# A minibinder against a polymerase nucleotidyl transferase domain

The binder covers a mixed surface of helices, strands and loops, where exposed hydrophobic side chains lie among charged ones. That surface belongs to the target, a polymerase nucleotidyl transferase domain-containing protein from the TACK group of archaea.

Target sequence, possibly one domain of the protein: MVNYDYLIKDARMRQDVFKKLDKYLRIIKEVVRSIDPDAEVYLFGSVAENRYALSSDIDVLVITNADPGIVLEKLWRAGIGPPFEVHIRMPNELVYYERFSN

Starting minibinder, 93 residues: DAEIYLKRIKNLLKQLKKVDSKTSKAFYLLNELFMEQRKFARAIKNPEEFEKEIEEILKEGREAFEKILTYKPDFKEIAEMAFERVKFLFYGQ

Co-folded model of the target and the binder:
């Protein structure tokens, strides 16, 4: 069963996020770099290719040596949830990711 | 293809049952669970084929994140939105 109250909130959040994408990406960078100043943040997937709908997820890759759970918790506290899909990976995992996301 | 994602979801749910819900690892596992569930939903060609499995993993997923929310209730809205997104991919046409 689908909860319409949370679906409406999701739709409104999606509209705001896609309209102000640069703002939200800056928030993500600020949060992750507050934990790991050397962290890298990449946008990939359909949004990075300018092939998206309002229903699309926004795929973000965070490359960091920091604990993924700590990073995710701080992102959620900063309001970074749907429609963002955050992938937290170590620097040595970037080579595998580039082969799949490129 | 879809069955690979289903196997991963079941493994994540087993880990979520054992993990200390207060830890950062619980957050990581929950994020991975939501991602794999979306992958499974997109890979299914015939939803009727997996109807029981879908109901089971959604029930277990809710139980898992509700345990985390007991200790961190301020994440309720984000977790509920993420869970509703997963349900929408399975059911909301």
């Amino acid at each position: 069963m689908v909860n319409y109250d949370y679906l409406i909130k999701d739709a409104r959040m999606r509209q705001d996020v896609f309209k102000k994408l640069d703002k939200y990406l800056r928030i993500i960078k600020e949060v992750v770099r507050s934990i790991d100043p050397d962290a890298e943040v990449y946008l990939f997937g359909s949004v990075a290719e300018n092939r998206y709908a309002l229903s699309s997820d926004i795929d973000v890759l965070v490359i960091t040596n920091a604990d993924p759970g700590i990073v995710l918790e701080k992102l959620w506290r900063a309001g970074i949830g749907p429609p963002f899909e955050v992938h937290i990976r170590m620097p040595n995992e970037l080579v595998y990711y580039e082969r799949f996301s490129n | 293809d879809a069955e690979i994602y289903l196997k991963r979801i079941k493994n994540l749910l087993k880990q979520l049952k054992k993990v200390d819900s207060k830890t950062s690892k619980a957050f990581y596992l929950l994020n991975e669970l939501f991602m794999e569930q979306r992958k499974f939903a997109r890979a299914i060609k015939n939803p009727e084929e997996f109807e029981k499995e879908i109901e089971e993993i959604l029930k277990e997923g809710r139980e898992a994140f509700e345990k985390i929310l007991t200790y961190k209730p301020d994440f309720k809205e984000i977790a509920e939105m993420a869970f509703e997104r997963v349900k929408f991919l399975f059911y909301g046409q």

The binder meets the target mainly through its helices 2 and 4. All structures and binding outcomes here are predicted by computation, and none is measured. Each variant is made from the incumbent, the best design so far, and compared with it. Replacements always refer to the binder.

## Helix 2 and the target's N-terminal region

The first variant combines p.Glu32Leu and p.Phe34Val in helix 2. Glu32 forms a salt bridge with target Arg89, while Phe34 grazes target Trp76. When the pair is introduced into the incumbent, predicted binding is weakened, and neither is kept. Neither new side chain holds a steady contact, and binder Asn31 loses its hydrogen bond to the backbone of target Val86. The lost polar links plausibly contribute.

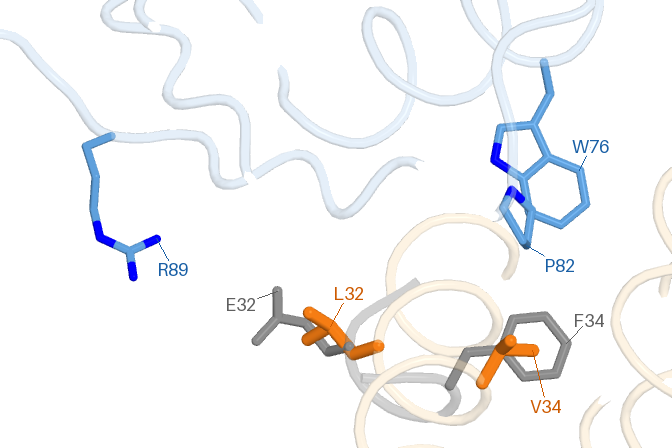
Replacements p.Glu32Leu and p.Phe34Val, with old side chains gray, new ones orange, and target Trp76, Pro82 and Arg89 blue. Each close-up shows one of several predicted models, with close polar atoms joined by dashes; the discussion ignores those that don't recur across predictions.

Next, p.Tyr28His changes a helix 2 ring resting on target Pro68 and Leu72. Compared with the incumbent, it is predicted to roughly preserve affinity, and the incumbent stays. Histidine touches only Pro68, suggesting that this position's contact with Leu72 is dispensable.

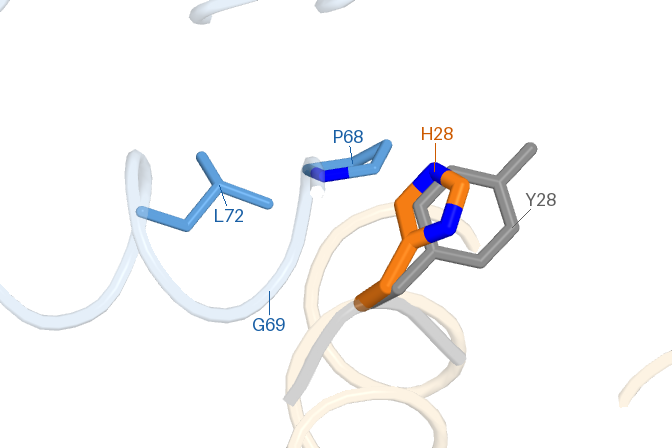
Replacement p.Tyr28His beside target Pro68, Gly69 and Leu72.

The pair p.Ser24Asn and p.Glu84His spans both helices. Ser24 hydrogen-bonds to target Asp67 and lies against Gly69 and Ile70; Glu84 meets target Asn3 and Tyr6, bonding to the Asn3 backbone. Versus the incumbent, this variant is predicted to be the weaker binder and is dropped. His84 keeps the glutamate's contacts, whereas Asn24 loses the Asp67 bond. Either that loss or the altered charge at 84 could be responsible.

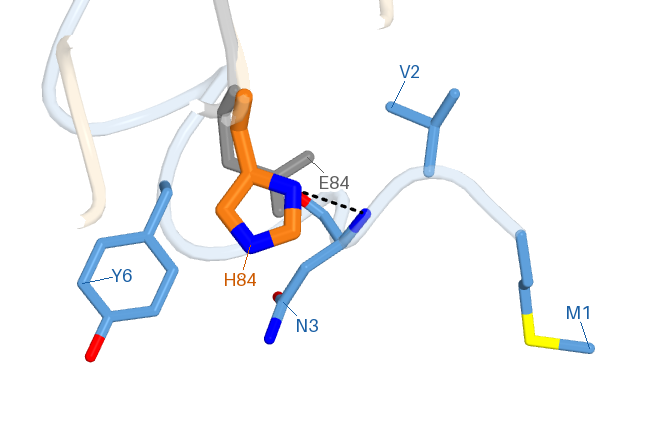
Replacement p.Glu84His beside target Met1, Val2, Asn3 and Tyr6.

Another variant joins p.Leu30Tyr with p.Met81Asn. Leu30 in helix 2 skims target Trp76, and Met81 in helix 4 leans on target Tyr6 and Lys9. Engagement is expected to fade, so the incumbent stands. Tyr30 now rests on Trp76, but Asn81 hardly reaches its partners, and binder Glu80 and Glu84 also lose contacts. A short polar amide may be a poor substitute for methionine's long nonpolar chain.

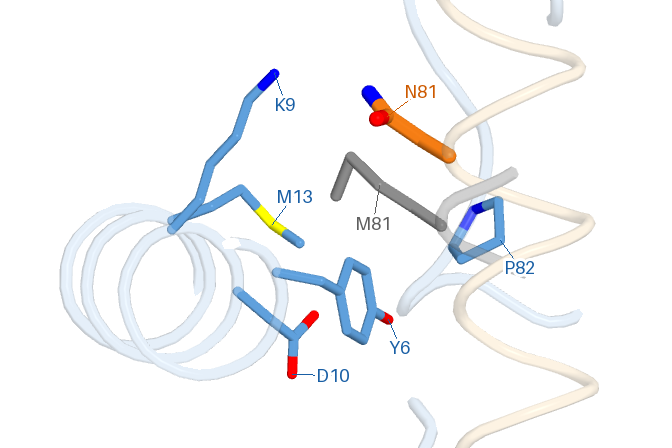
Replacement p.Met81Asn beside target Tyr6, Lys9, Asp10, Met13 and Pro82.

## Around the target's Pro82 loop and adjoining strand

In helix 4, p.Ala82Arg replaces a methyl group that only brushes target Pro82. Predicted binding under this replacement is improved, and the variant becomes the incumbent. Arginine lies against Pro82, while binder Met35 gains target Val86 and binder Glu84 gains target Val2. No salt bridge appears, so reach may matter more than charge.

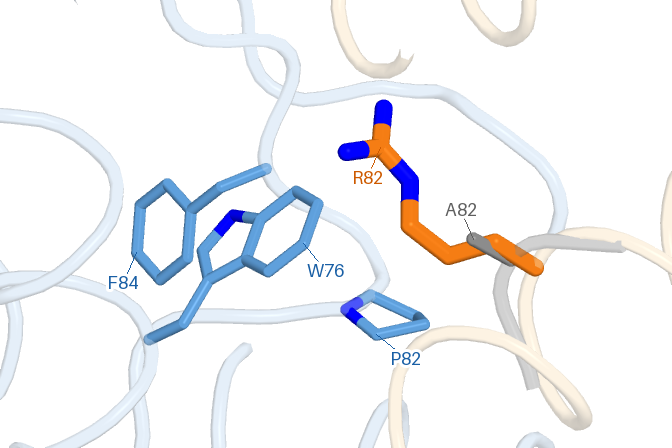
Replacement p.Ala82Arg beside target Trp76, Pro82 and Phe84.

In helix 2, p.Asn31Phe replaces an amide that touches target Leu72 and hydrogen-bonds to the Val86 backbone. Under this variant, interaction is expected to be strongly disfavoured, and asparagine stays. The ring contacts target Leu72 and Trp76 but cannot make the hydrogen bond, and packing loosens elsewhere. The strand's backbone probably needs a polar partner, and the added bulk may also disturb the fit.

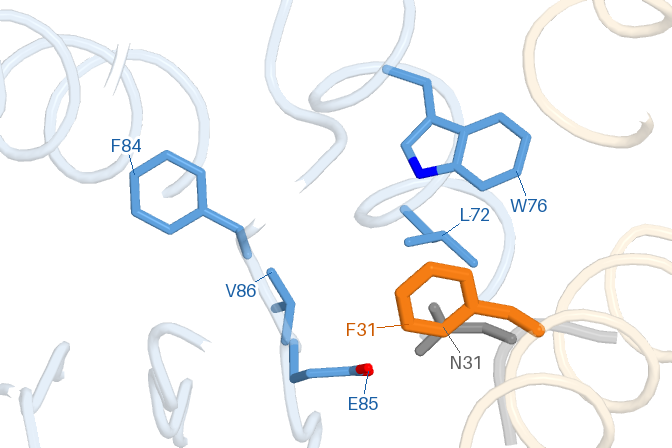
Replacement p.Asn31Phe beside target Leu72, Trp76, Phe84, Glu85 and Val86.

Two methionines change with p.Met35Ser and p.Met81Leu. Met35 lies along target Glu85, Val86 and His87; Met81 sits among target Tyr6, Lys9, Asp10 and Pro82. When both replacements enter the incumbent, modelled binding is greatly weakened, and they are discarded. Ser35 scarcely reaches Glu85, while Leu81 trades Pro82 for target Met13. Uncovering the strand seems the larger cost, although the effects are not separated.

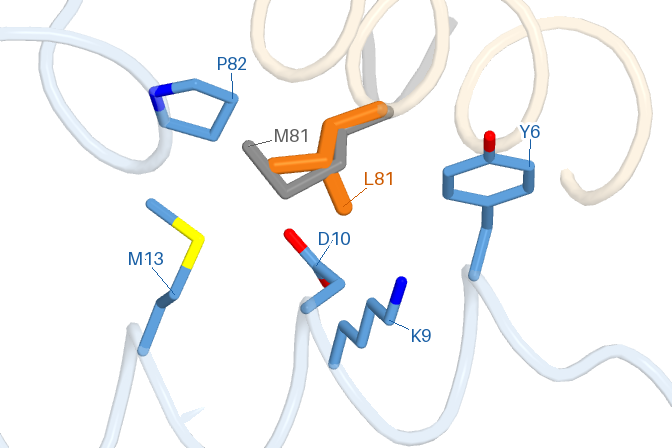
Replacement p.Met81Leu beside target Tyr6, Lys9, Asp10, Met13 and Pro82.

The pair p.Met81Trp and p.Glu84Met alters that same helix 4 methionine and a glutamate now touching target Val2, Asn3, Tyr6 and Leu7. Compared with the incumbent, it is predicted to reduce affinity and is set aside. Trp81 contacts target Lys9, Met13 and Pro82 but leaves Tyr6 and Asp10. Met84 keeps only Tyr6, losing the Asn3 backbone bond. Greater hydrophobicity apparently does not compensate for the altered fit.

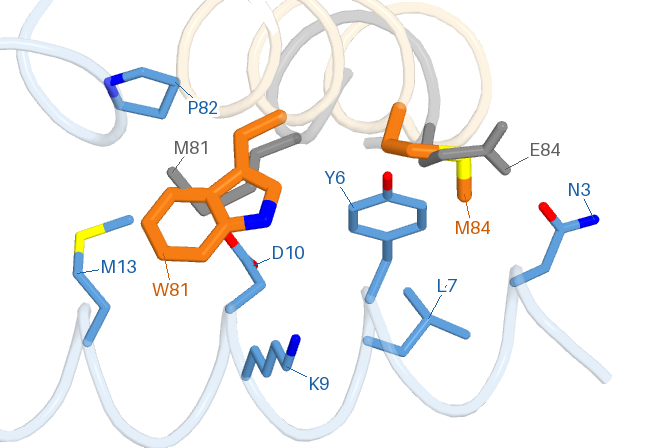
Replacements p.Met81Trp and p.Glu84Met beside target Asn3, Tyr6, Leu7, Lys9, Asp10, Met13 and Pro82.

Along helix 2, p.Asn31His accompanies p.Arg38Leu. Asn31 holds target Leu72 and the Val86 backbone, and Arg38 forms salt bridges with target Asp57 and Glu85. Versus the incumbent, the variant is predicted to be the weaker binder, and it is not kept. Histidine preserves the asparagine's contacts, but leucine cannot pair with the acids, and binder Glu32 loses its bridge to target Arg89. Lost charge pairing is a likely cause.

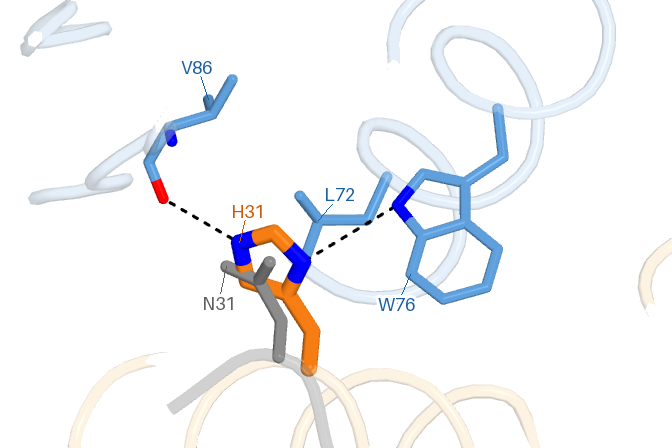
Replacement p.Asn31His beside target Leu72, Trp76 and Val86.

## The target's Trp76 helix and acidic patch

Also in helix 2, p.Phe27Leu comes with p.Arg38Lys. Phe27 rests on target Glu73 and Trp76, while Arg38 bridges target Asp57 and Glu85. Engagement is predicted to intensify, and both replacements are carried forward. Leu27 keeps the ring's partners and adds target Leu72, and Lys38 retains both salt bridges. The branched leucine may fit this helix better, but neither replacement can take sole credit.

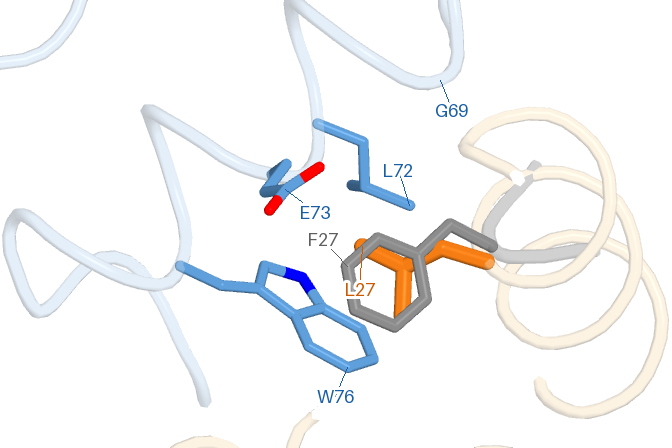
Replacement p.Phe27Leu beside target Gly69, Leu72, Glu73 and Trp76.

The combination of p.Lys38Leu and p.Phe75His changes that bridging lysine and a helix 4 ring lying on target Glu73, Trp76 and Arg77. Computed binding under this pair is impaired, so the incumbent remains. His75 keeps the same partners, while Leu38 loses both salt bridges. This again suggests a need for positive charge at 38, though histidine's polarity may contribute.

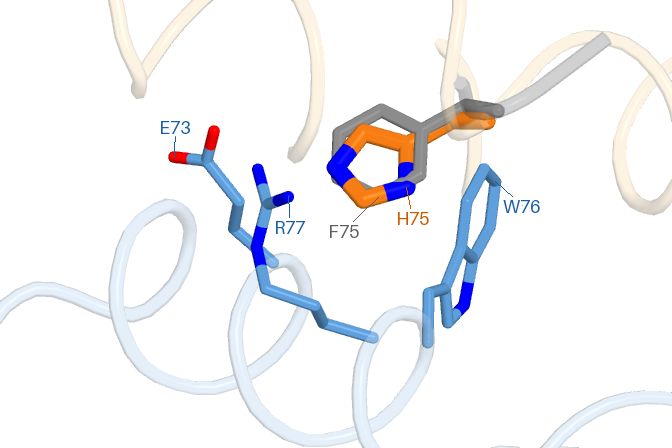
Replacement p.Phe75His beside target Glu73, Trp76 and Arg77.

## The target's N-terminus

Two helix 4 side chains shorten with p.Glu80Asp and p.Glu84Ala. Glu80 touches target Tyr6; Glu84 contacts target Asn3, Tyr6 and Leu7, with a bond to the Asn3 backbone. Under this variant, interaction is predicted to be disfavoured, and both glutamates stay. Asp80 gains a hydrogen bond to Tyr6, but Ala84 retains only Leu7. The lost reach at 84 may outweigh the new bond.

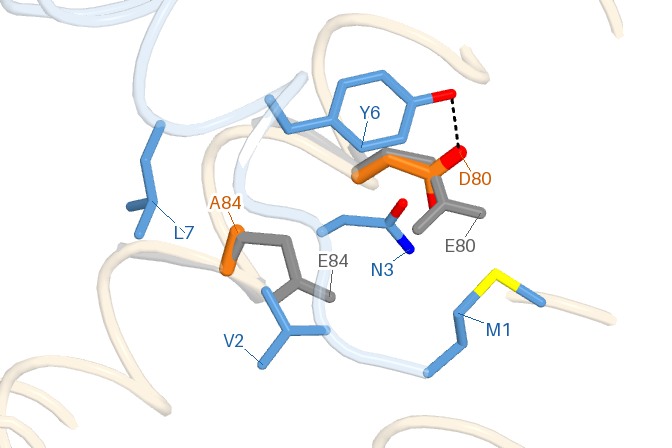
Replacements p.Glu84Ala and p.Glu80Asp beside target Met1, Val2, Asn3, Tyr6 and Leu7.

## Along the target's Trp76 helix to Pro82

The next variant carries p.Ser24Gln and p.Lys76Leu. Ser24 bonds to target Asp67 and touches Gly69 and Ile70, while binder Lys76 in helix 4 grazes target Tyr6. When these enter the incumbent, predicted binding is weakened, and neither is retained. Gln24 keeps the packing but bonds to target Glu73 instead, and Leu76 has no stable contact. As with asparagine, a larger residue at 24 may fit less comfortably.

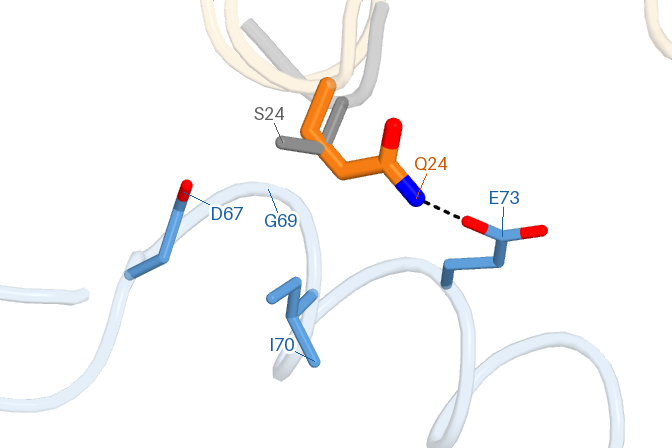
Replacement p.Ser24Gln beside target Asp67, Gly69, Ile70 and Glu73.

Two rings change with p.Phe34Tyr and p.Phe75Leu. Phe34 brushes target Trp76, and Phe75 covers target Glu73, Trp76 and Arg77. Compared with the incumbent, the pair is predicted to leave affinity about the same, and it is not adopted. Tyr34 makes no lasting contact, while Leu75 keeps Trp76 and Arg77, which may be enough.

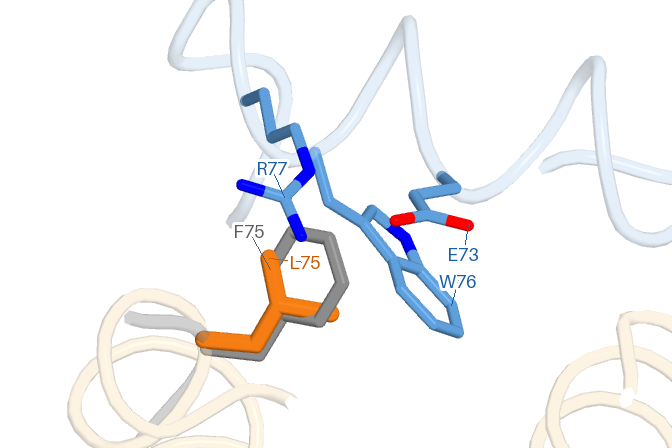
Replacement p.Phe75Leu beside target Glu73, Trp76 and Arg77.

Another variant couples p.Tyr28Gln with the loop replacement p.Lys72Asp. Tyr28 now touches target Pro68 and hydrogen-bonds to Arg89; binder Lys72 pairs with target Glu73 near Arg77. Versus the incumbent, this is expected to be the weaker binder and is dropped. Gln28 keeps Pro68, but both it and binder Glu32 lose their links to Arg89. Asp72 pairs with Arg77 yet sits near the like-charged Glu73. Either disturbance could explain the result.

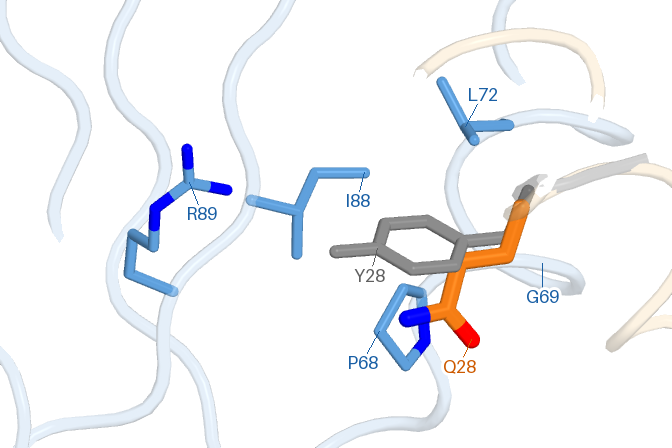
Replacement p.Tyr28Gln beside target Pro68, Gly69, Leu72, Ile88 and Arg89.

Next come p.Phe65Met and p.Arg82Ala. Phe65 in helix 3 has no steady target contact, while binder Arg82 lies against target Pro82. Modelled engagement intensifies, making this the incumbent. Met65 also lacks steady contact and Ala82 only skims Pro82, but binder Ile78, Ala79 and Phe88 gain target Gly79, Trp76 and Tyr6, respectively, as binder Glu80 and Glu84 lose contacts. Helix 4 may settle differently. Since arginine earlier outperformed alanine, the preference at 82 may depend on context; the contacts do not resolve this.

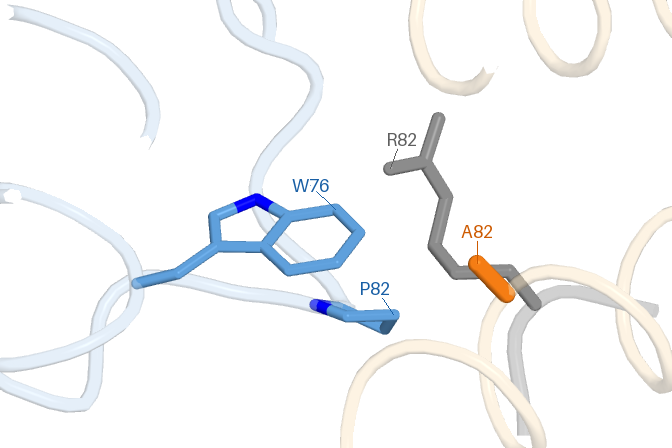
Replacement p.Arg82Ala beside target Trp76 and Pro82.

Now p.Phe75Leu is tested alone, replacing the ring on target Glu73, Trp76 and Arg77. Modelled binding under this replacement is essentially preserved, and the incumbent keeps phenylalanine. Leucine again holds Trp76 and Arg77, suggesting that nonpolar packing here does not require an aromatic ring.

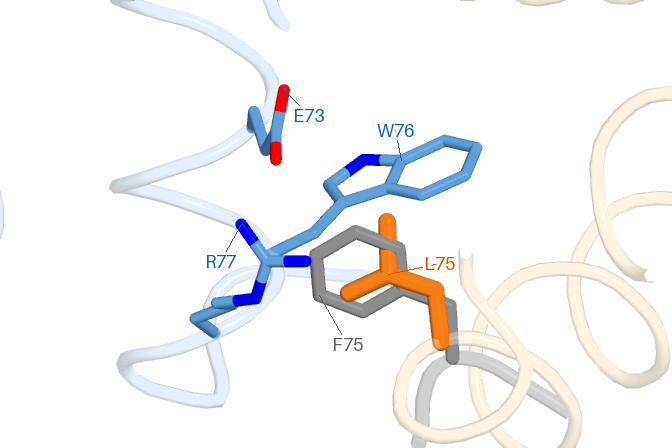
Replacement p.Phe75Leu with target Glu73, Trp76 and Arg77.

## The target's Val86 backbone and Ser55 loop

The pair p.Asn31Leu and p.Arg85Trp involves both helices. Asn31 touches target Leu72 and bonds to the Val86 backbone. Binder Arg85 bonds to the backbone of target Ser55 and pairs with Asp57, close to the like-charged Arg14. Under this variant, interaction is expected to be strongly disfavoured, and the incumbent stands. Leu31 keeps only Leu72, while Trp85 rests against Arg14 and Ser55. Losing both backbone bonds and the salt bridge probably outweighs any relief of repulsion.

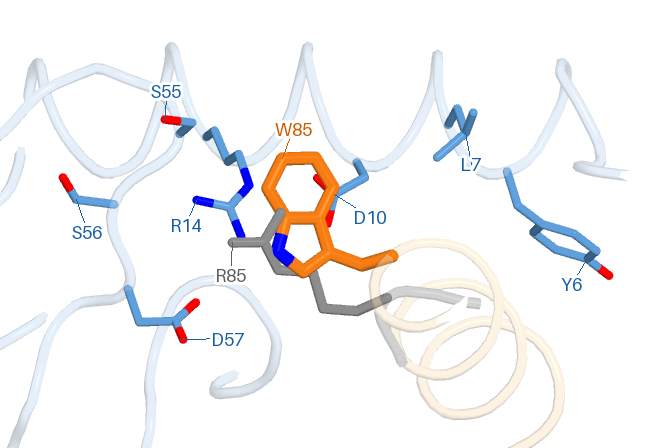
Replacement p.Arg85Trp beside target Tyr6, Leu7, Asp10, Arg14, Ser55, Ser56 and Asp57.

## The whole interface

The best design overall carries p.Phe27Leu, p.Arg38Lys and p.Phe65Met, with position 82 back at alanine. It is predicted to bind far better than the start, and its interface is modelled with confidence.

Final sequence: DAEIYLKRIKNLLKQLKKVDSKTSKALYLLNELFMEQKKFARAIKNPEEFEKEIEEILKEGREAMEKILTYKPDFKEIAEMAFERVKFLFYGQ

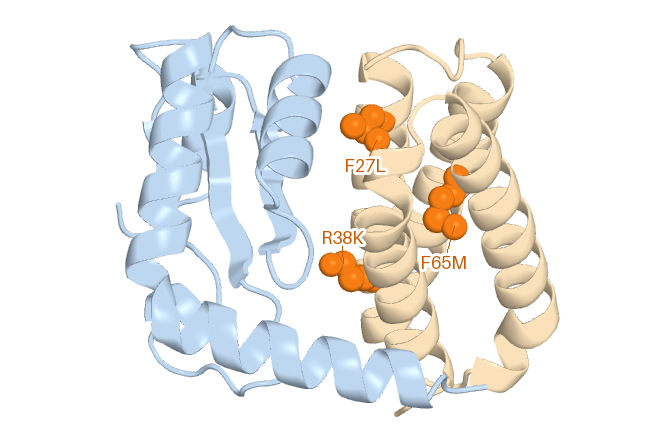
The final complex, with the target pale blue, the binder pale orange, and side chains differing from the start as orange spheres.

On binder helix 2, the predictions favour a compact hydrogen-bonding residue at 31, best asparagine, facing the backbone of target Val86. Paired replacements, which give less direct evidence, support methionine at 35 along the strand and a positive charge at 38 for target Asp57 and Glu85. They also support serine at 24, leucine at 27 against target Leu72 and Trp76, and glutamate at 32 opposite target Arg89.

On binder helix 4, the predictions favour phenylalanine or leucine at 75, methionine at 81, glutamate at 84 and arginine at 85 for the target's Ser55 loop. Position 82 shows no fixed preference, and methionine at 65 is supported only alongside alanine at 82.

The predictions argue against shrinking the interface methionines to small polar residues, and against trading salt bridges or backbone hydrogen bonds for hydrophobic bulk, most clearly at binder position 31.